# A nanobody interface on a DUF5659 domain

The target is a DUF5659 domain-containing protein from Actinomycetes: MRIDEVAEFLLRQGVRPSIFAINTVAVSDAIVLYQEGPNRFAVFYTERGMRVDERIYDSEEEACQGLITQALEAERFARDHEAKTRGRGER

The starting nanobody, numbered sequentially along its chain, is: QVQLQESGGGLVQPGGSLRLSCAASGTPLFLFYSGWYRQAPGKERELVASIIFPGLTYYAESVEGRFTISRDNVKNTLYLQMNSLKPEDTAMYYCRDERSGSWGQGTQVTVSS

Folding the sequences together gives this model.
Amino acid sequence: MRIDEVAEFLLRQGVRPSIFAINTVAVSDAIVLYQEGPNRFAVFYTERGMRVDERIYDSEEEACQGLITQALEAERFARDHEAKTRGRGER
Amino acid sequence: QVQLQESGGGLVQPGGSLRLSCAASGTPLFLFYSGWYRQAPGKERELVASIIFPGLTYYAESVEGRFTISRDNVKNTLYLQMNSLKPEDTAMYYCRDERSGSWGQGTQVTVSS
């Protein structure tokens, strides 16, 4: 998986666009893949401008896989949470 | 593995306030996928409040407007601010890491005159 392909792949998997970002530092909550150099890729969560659980890769393919794994997990948790809260609102 | 420890429970009068804390170790993402639950005697454990990435929050209808969930990433700690407490809020309160399904040991909250 290449960095210029990973966003389209995630969208096709049903991951909402707000969950991830490529080569940008958003001020909102997102999982970011940021290329810092030819063989240096960072994958991290953002929250209010802070980097959380940052992981560094020296391979584009491994970094893209790292982003994919975390973004799919985040989408699953978001969907599970919405399902739980909707079900409880139907009393 | 994540380890969770609740604190801040106690005995308060109706209308009082308490602040619960849940200290976590073992994962920096606990605070993004976590919640507070409670269980009163003879009742099922119920979700009280949660924080789920990407910024989703939930409050049970019975506590909305009175309870506030928050987190502190520096201290790796989840909080539950409980205001305007009622006798029906009496329960054992638990924090949970939603990623692993792990629970804390609980802290007792008792609201009685």

The target site combines a strand surface around Ile31, Tyr45 and Val52 with a helical face bearing Glu73, Phe77 and His81. The binder's CDR1 reaches Tyr45 and Phe77, CDR2 spans both surfaces, and CDR3 meets the helix. All structures and outcomes here are a model's predictions, not laboratory measurements.

## CDR2 and its neighbours in CDR1

Y58F is predicted to be beneficial. Binder residue 58 keeps its packing on the target's His81 and Thr85 and adds Ala78 and Glu82. Losing the hydroxyl may let the ring settle more closely against the helix. This mutant becomes the current lead.

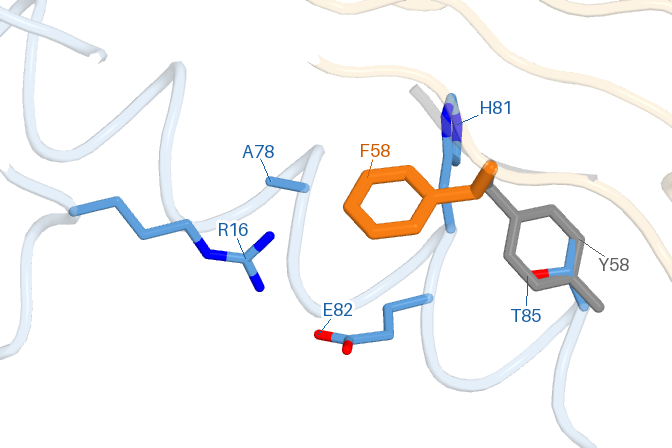
Y58F near target Ala78, His81, Glu82 and Thr85, with the old side chain gray, the new one orange and target residues blue. Throughout, dashed lines are the polar contacts of just the one model drawn; only those that persist from model to model count as bonds in the text.

F30P is predicted to be neutral, and the lead stands. Proline packs on the target's Val52 as phenylalanine does, suggesting that this contact needs no aromatic ring.

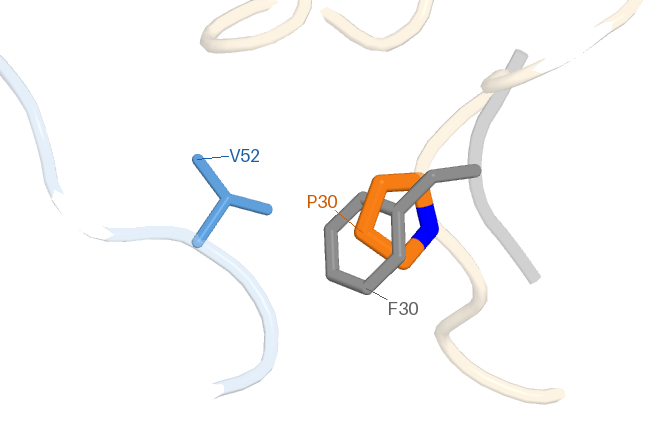
F30P beside target Val52.

S50M/F53W is predicted to be strongly deleterious. In the lead, Ser50 hydrogen-bonds to the target's His81, while Phe53 lies against target Ile19, Ala30, Ile31 and Tyr45. The mutant cannot be placed reliably, so its contacts offer no explanation.

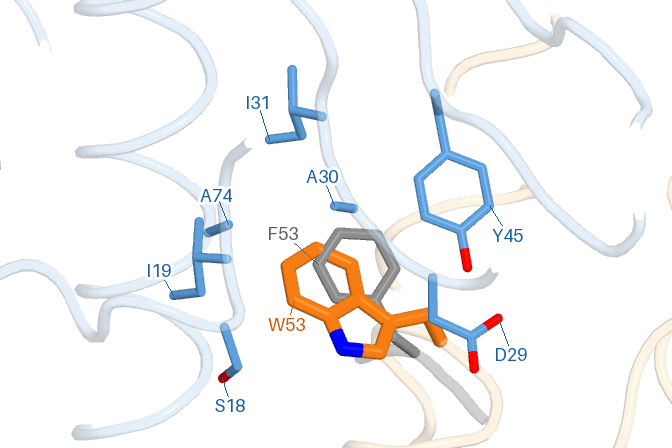
F53W among target Ile19, Ala30, Ile31 and Tyr45.

F32L/F53W is predicted to be beneficial and becomes the current lead. The binder shifts, and Leu32 keeps only Tyr45 of its former target partners, giving up Val52 and Asp53. Trp53 leaves target Ile19, retains Ala30, Ile31 and Tyr45, adds Asp29, Glu47 and Ala74, and hydrogen-bonds to the Thr46 backbone. An indole offers a broader surface and an NH donor, which plausibly suit this pocket, although the mutations are not separated.

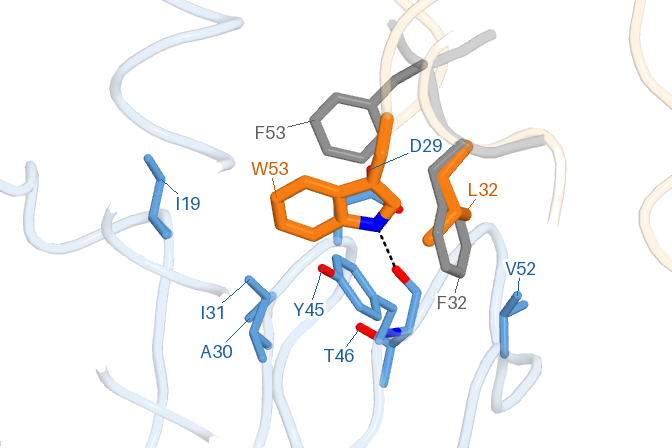
F32L/F53W with target Ile31, Tyr45, Thr46 and Val52.

Y33F/P54I is predicted to be strongly deleterious. Binder residue 33 keeps the target's Phe77 but trades Glu73 for Tyr45 and Ala74, while Ile54 meets target Asp29 as proline does. The binder moves, perhaps because it lacks the tyrosine hydroxyl or the proline's rigidity.

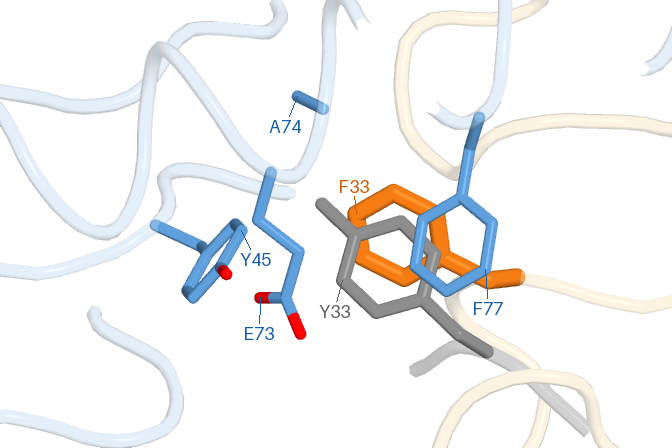
Y33F near target Tyr45, Glu73, Ala74 and Phe77.

## The strand surface around Tyr45

For L32R/Y59F, the predicted effect is strongly deleterious. Arg32 still packs on the target's Tyr45, now with a hydrogen bond, and forms a salt bridge to Asp53. However, the pose changes, binder residue 59 loses its backbone hydrogen bond to target Arg88, and binder Phe30 leaves target Val52 and Asp53. The new polar contacts apparently cannot compensate.

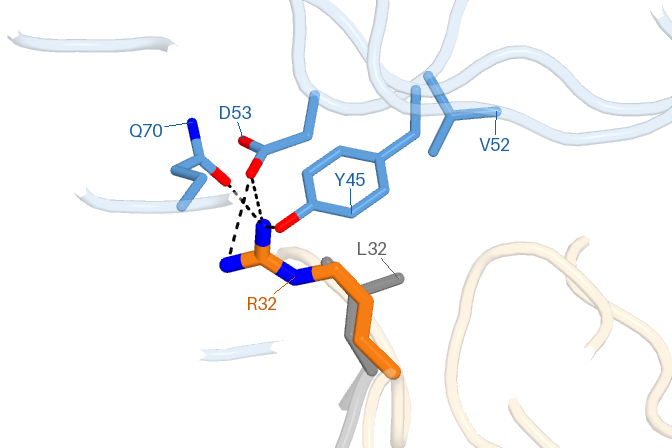
L32R with target Tyr45, Val52 and Asp53.

L32N/G55R is also predicted to be strongly deleterious. Asn32 only grazes the target's Tyr45, where leucine packs. Binder residue 55, previously just brushing target Glu47, gains a salt bridge to Asp29, but binder Trp53 loses its backbone partner on the target. Weaker packing or the loss of a flexible glycine could be responsible.

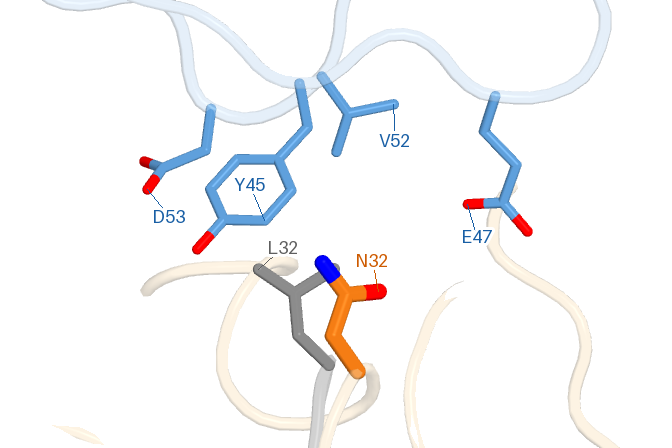
L32N near target Tyr45 and Glu47.

F30H alone is predicted to be strongly deleterious. Histidine keeps the target's Val52 and Asp53 and adds a hydrogen bond to the Asp53 backbone, so local contacts do not explain the result. Elsewhere, the binder's Trp53 loses target Ala74. Given the earlier tolerance of proline, position 30 may prefer a nonpolar side chain.

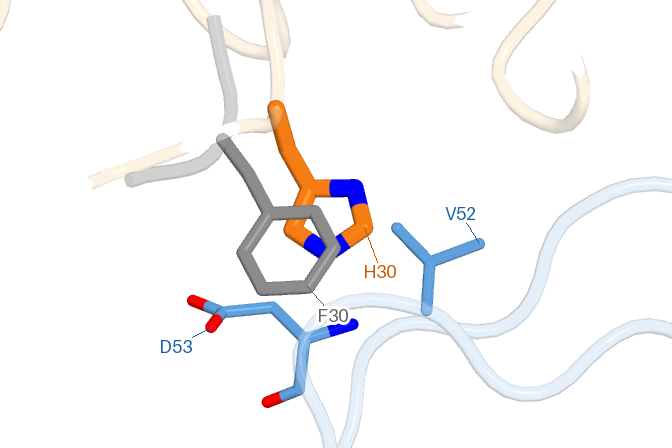
F30H against target Val52 and Asp53.

## The helical face and the pocket beside Ile31

L56V is predicted to be neutral and is not carried forward. Valine packs on the target's His81 just as leucine does, so a smaller aliphatic group seems sufficient.

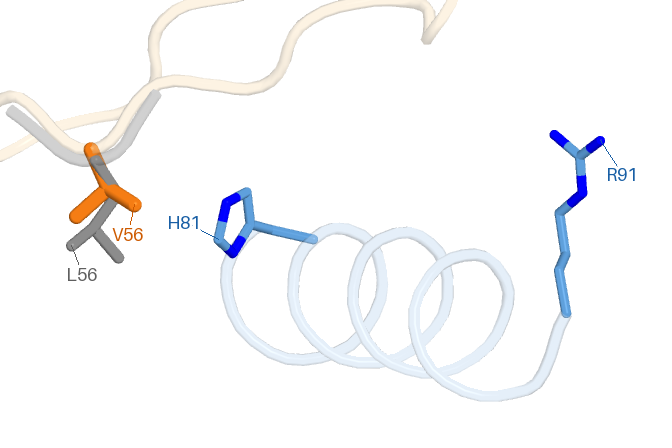
L56V near target His81 and Arg91.

The prediction for W53F/P54F is strongly deleterious. Binder residue 54 stays on the target's Asp29, but Phe53 packs only on Ile19 and Tyr45, losing most of tryptophan's contacts and its hydrogen bond. A poorly filled pocket is a likely contributor, though the proline is also gone.

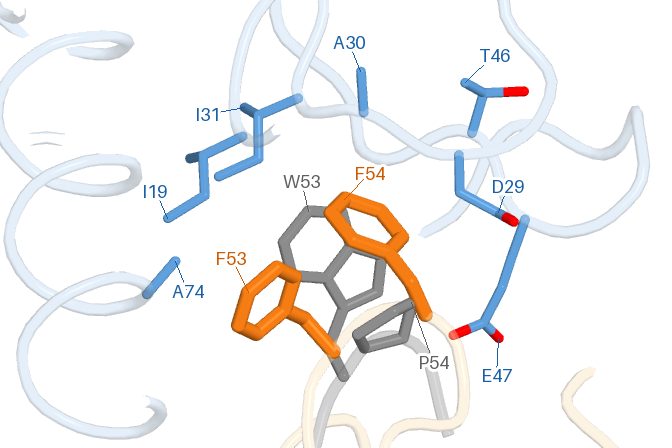
W53F/P54F with target Ile19, Asp29, Ile31 and Thr46.

Y33Q is predicted to be strongly deleterious. Glutamine retains the target's Phe77 but loses Glu73. This single mutation shows that tyrosine matters in the model, probably because its broad ring bridges two turns of the helix.

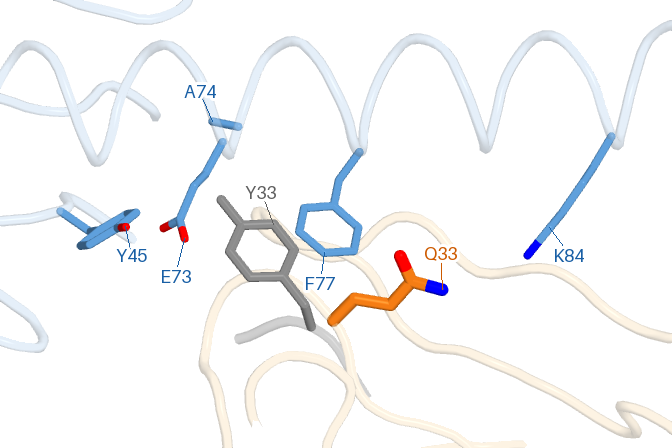
Y33Q near target Glu73 and Phe77.

Y33V/W53F is likewise predicted to be strongly deleterious. Val33 reaches the target's Phe77 but not Glu73. Phe53 regains target Ile19 while losing Ala30, Glu47, Ala74 and the bond to Thr46. With both side chains smaller, the binder shifts, and its Ile52 and Leu56 come off target His81.

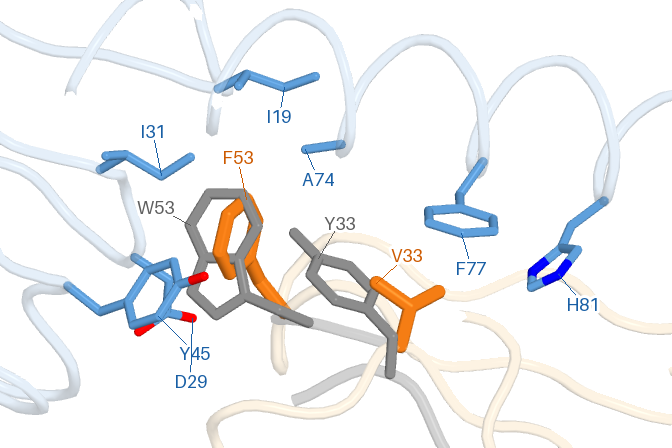
Y33V/W53F with target Ile19, Ile31, Tyr45 and Phe77.

L32T/Y33F is predicted to have a strongly deleterious effect. Thr32 still meets the target's Tyr45, and Phe33 keeps Glu73 and Phe77 while adding Ala74. These contacts reveal little cause, but the pose changes and binder Trp53 loses its hydrogen bond to target Thr46.

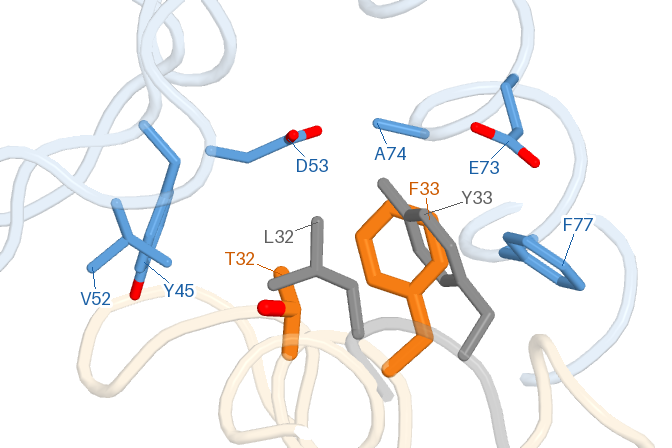
L32T/Y33F near target Tyr45, Glu73, Ala74 and Phe77.

P28I/L56E is predicted to be strongly deleterious. Binder residue 28 has no consistent target contact in either form, and Glu56 still packs on target His81. Binder Tyr33 leaves target Glu73 for Asp80, His81 and Lys84. Either a looser CDR1 or a charge replacing a nonpolar contact might cause this rearrangement.

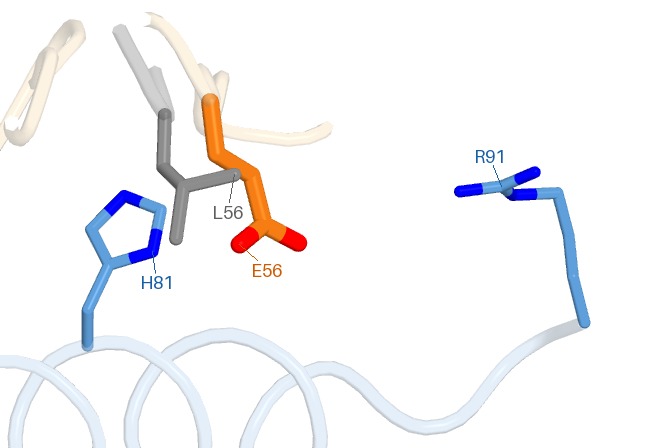
L56E near target His81 and Arg91.

## Contacts across both surfaces

F30N is predicted to be strongly deleterious. Asparagine scarcely reaches the target's Val52 and Asp53, both covered by phenylalanine, and the binder shifts. Together with the histidine and proline mutants, this suggests that position 30 needs nonpolar character more than size.

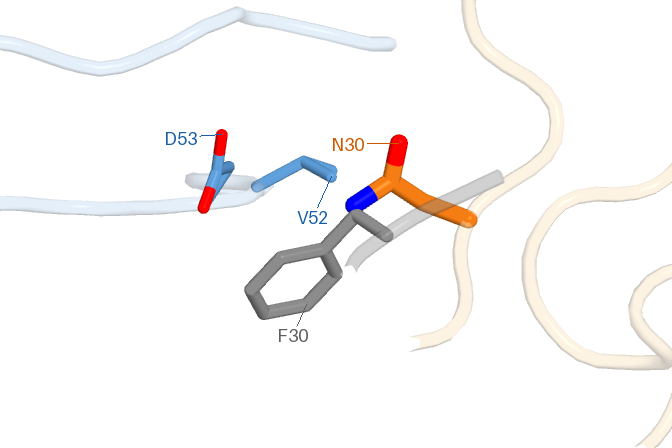
F30N beside target Val52 and Asp53.

For W53V/F58Y, the prediction is again strongly deleterious. Val53 retains only the target's Ile31 and Tyr45. In the altered pose, Tyr58 leaves target Lys84, keeps Arg88 and gains several contacts, including a hydrogen bond to Glu82. These gains seem unable to offset the emptier pocket.

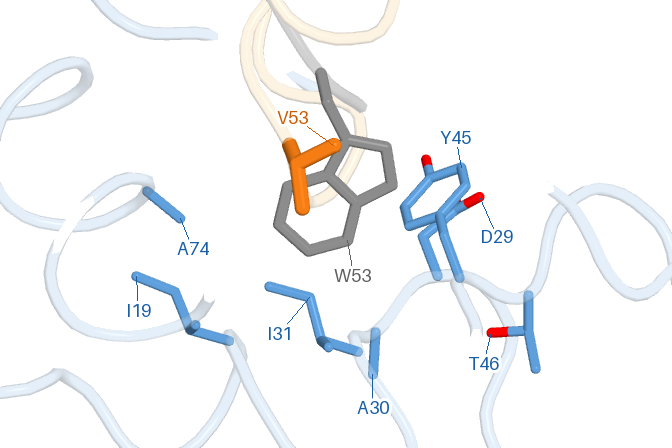
W53V among target Ile31, Tyr45, Thr46 and Ala74.

L32F/S50R is predicted to be strongly deleterious. Phe32 adds the target's Val52 to Tyr45, while binder Phe30 loses Val52 and Asp53, hinting that the rings compete. Where serine only skims target Lys84, Arg50 brings a like charge close to it, which may undercut its new salt bridge to target Asp80.

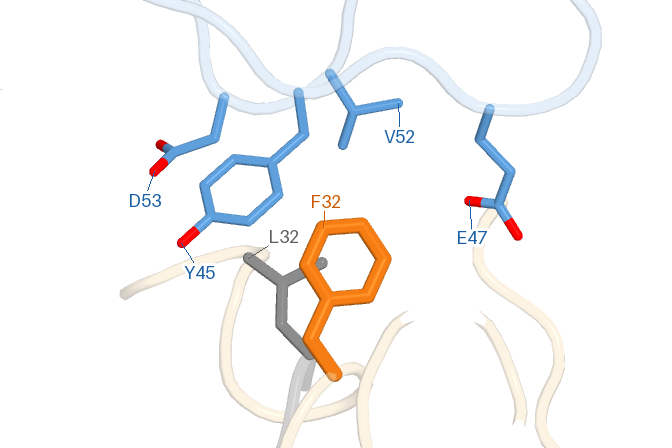
L32F near target Tyr45 and Val52.

Y33E/W53F is predicted to be deleterious, though less severely. Glu33 keeps the target's Phe77 and swaps Glu73 for packing and a hydrogen bond on Tyr45. Phe53 holds much of the pocket but loses target Glu47, Ala74 and the Thr46 bond as the binder shifts. The new bond to Tyr45 may soften the loss.

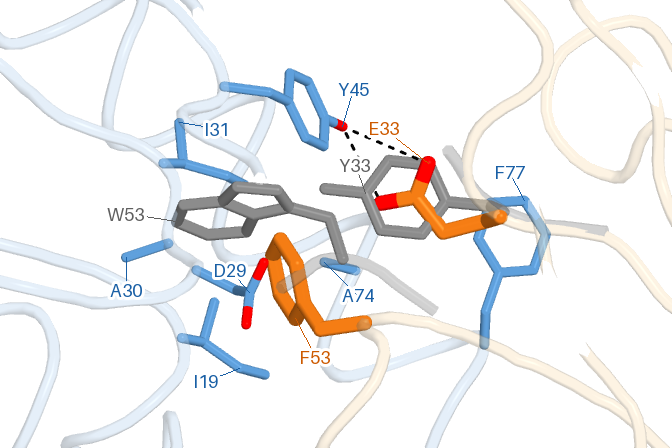
Y33E/W53F with target Ile31, Tyr45, Ala74 and Phe77.

## What the predictions favor

The best design is F32L/F53W/Y58F, with a confidently modelled interface and a large predicted improvement over the start: QVQLQESGGGLVQPGGSLRLSCAASGTPLFLLYSGWYRQAPGKERELVASIIWPGLTFYAESVEGRFTISRDNVKNTLYLQMNSLKPEDTAMYYCRDERSGSWGQGTQVTVSS

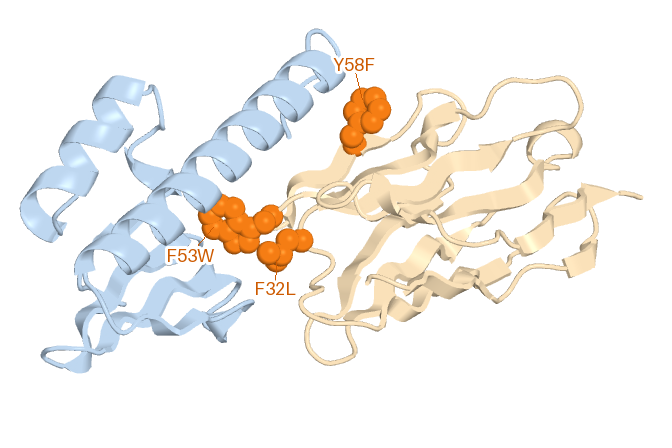
The final complex, with the target pale blue, the binder pale orange and the mutated side chains as orange spheres.

The predictions favor tryptophan at binder position 53, filling the pocket by target Ile31, Tyr45 and Ala74 and bonding to the Thr46 backbone. Every mutant that replaces it fares worse, although each carries a second mutation. Binder Tyr33 should span target Glu73 and Phe77. Nonpolar side chains suit binder positions 30, 32, 56 and 58: phenylalanine on target Val52, leucine on Tyr45, leucine or valine on His81, and phenylalanine along Lys84 and Arg88, respectively.

Around this core, the modelled interface has salt bridges from binder Arg71 to target Glu47, Glu64 to Arg88, and Arg99 to Asp53 and Glu73, none tested by mutation. The predictions argue against polar residues at binder position 30 and smaller ones at 33 or 53. More tentatively, they disfavor bulk at 50 and replacing Pro54. An extra hydrogen bond or salt bridge is no reason by itself to expect tighter binding, since several such mutants disturb the surrounding packing and fare worse.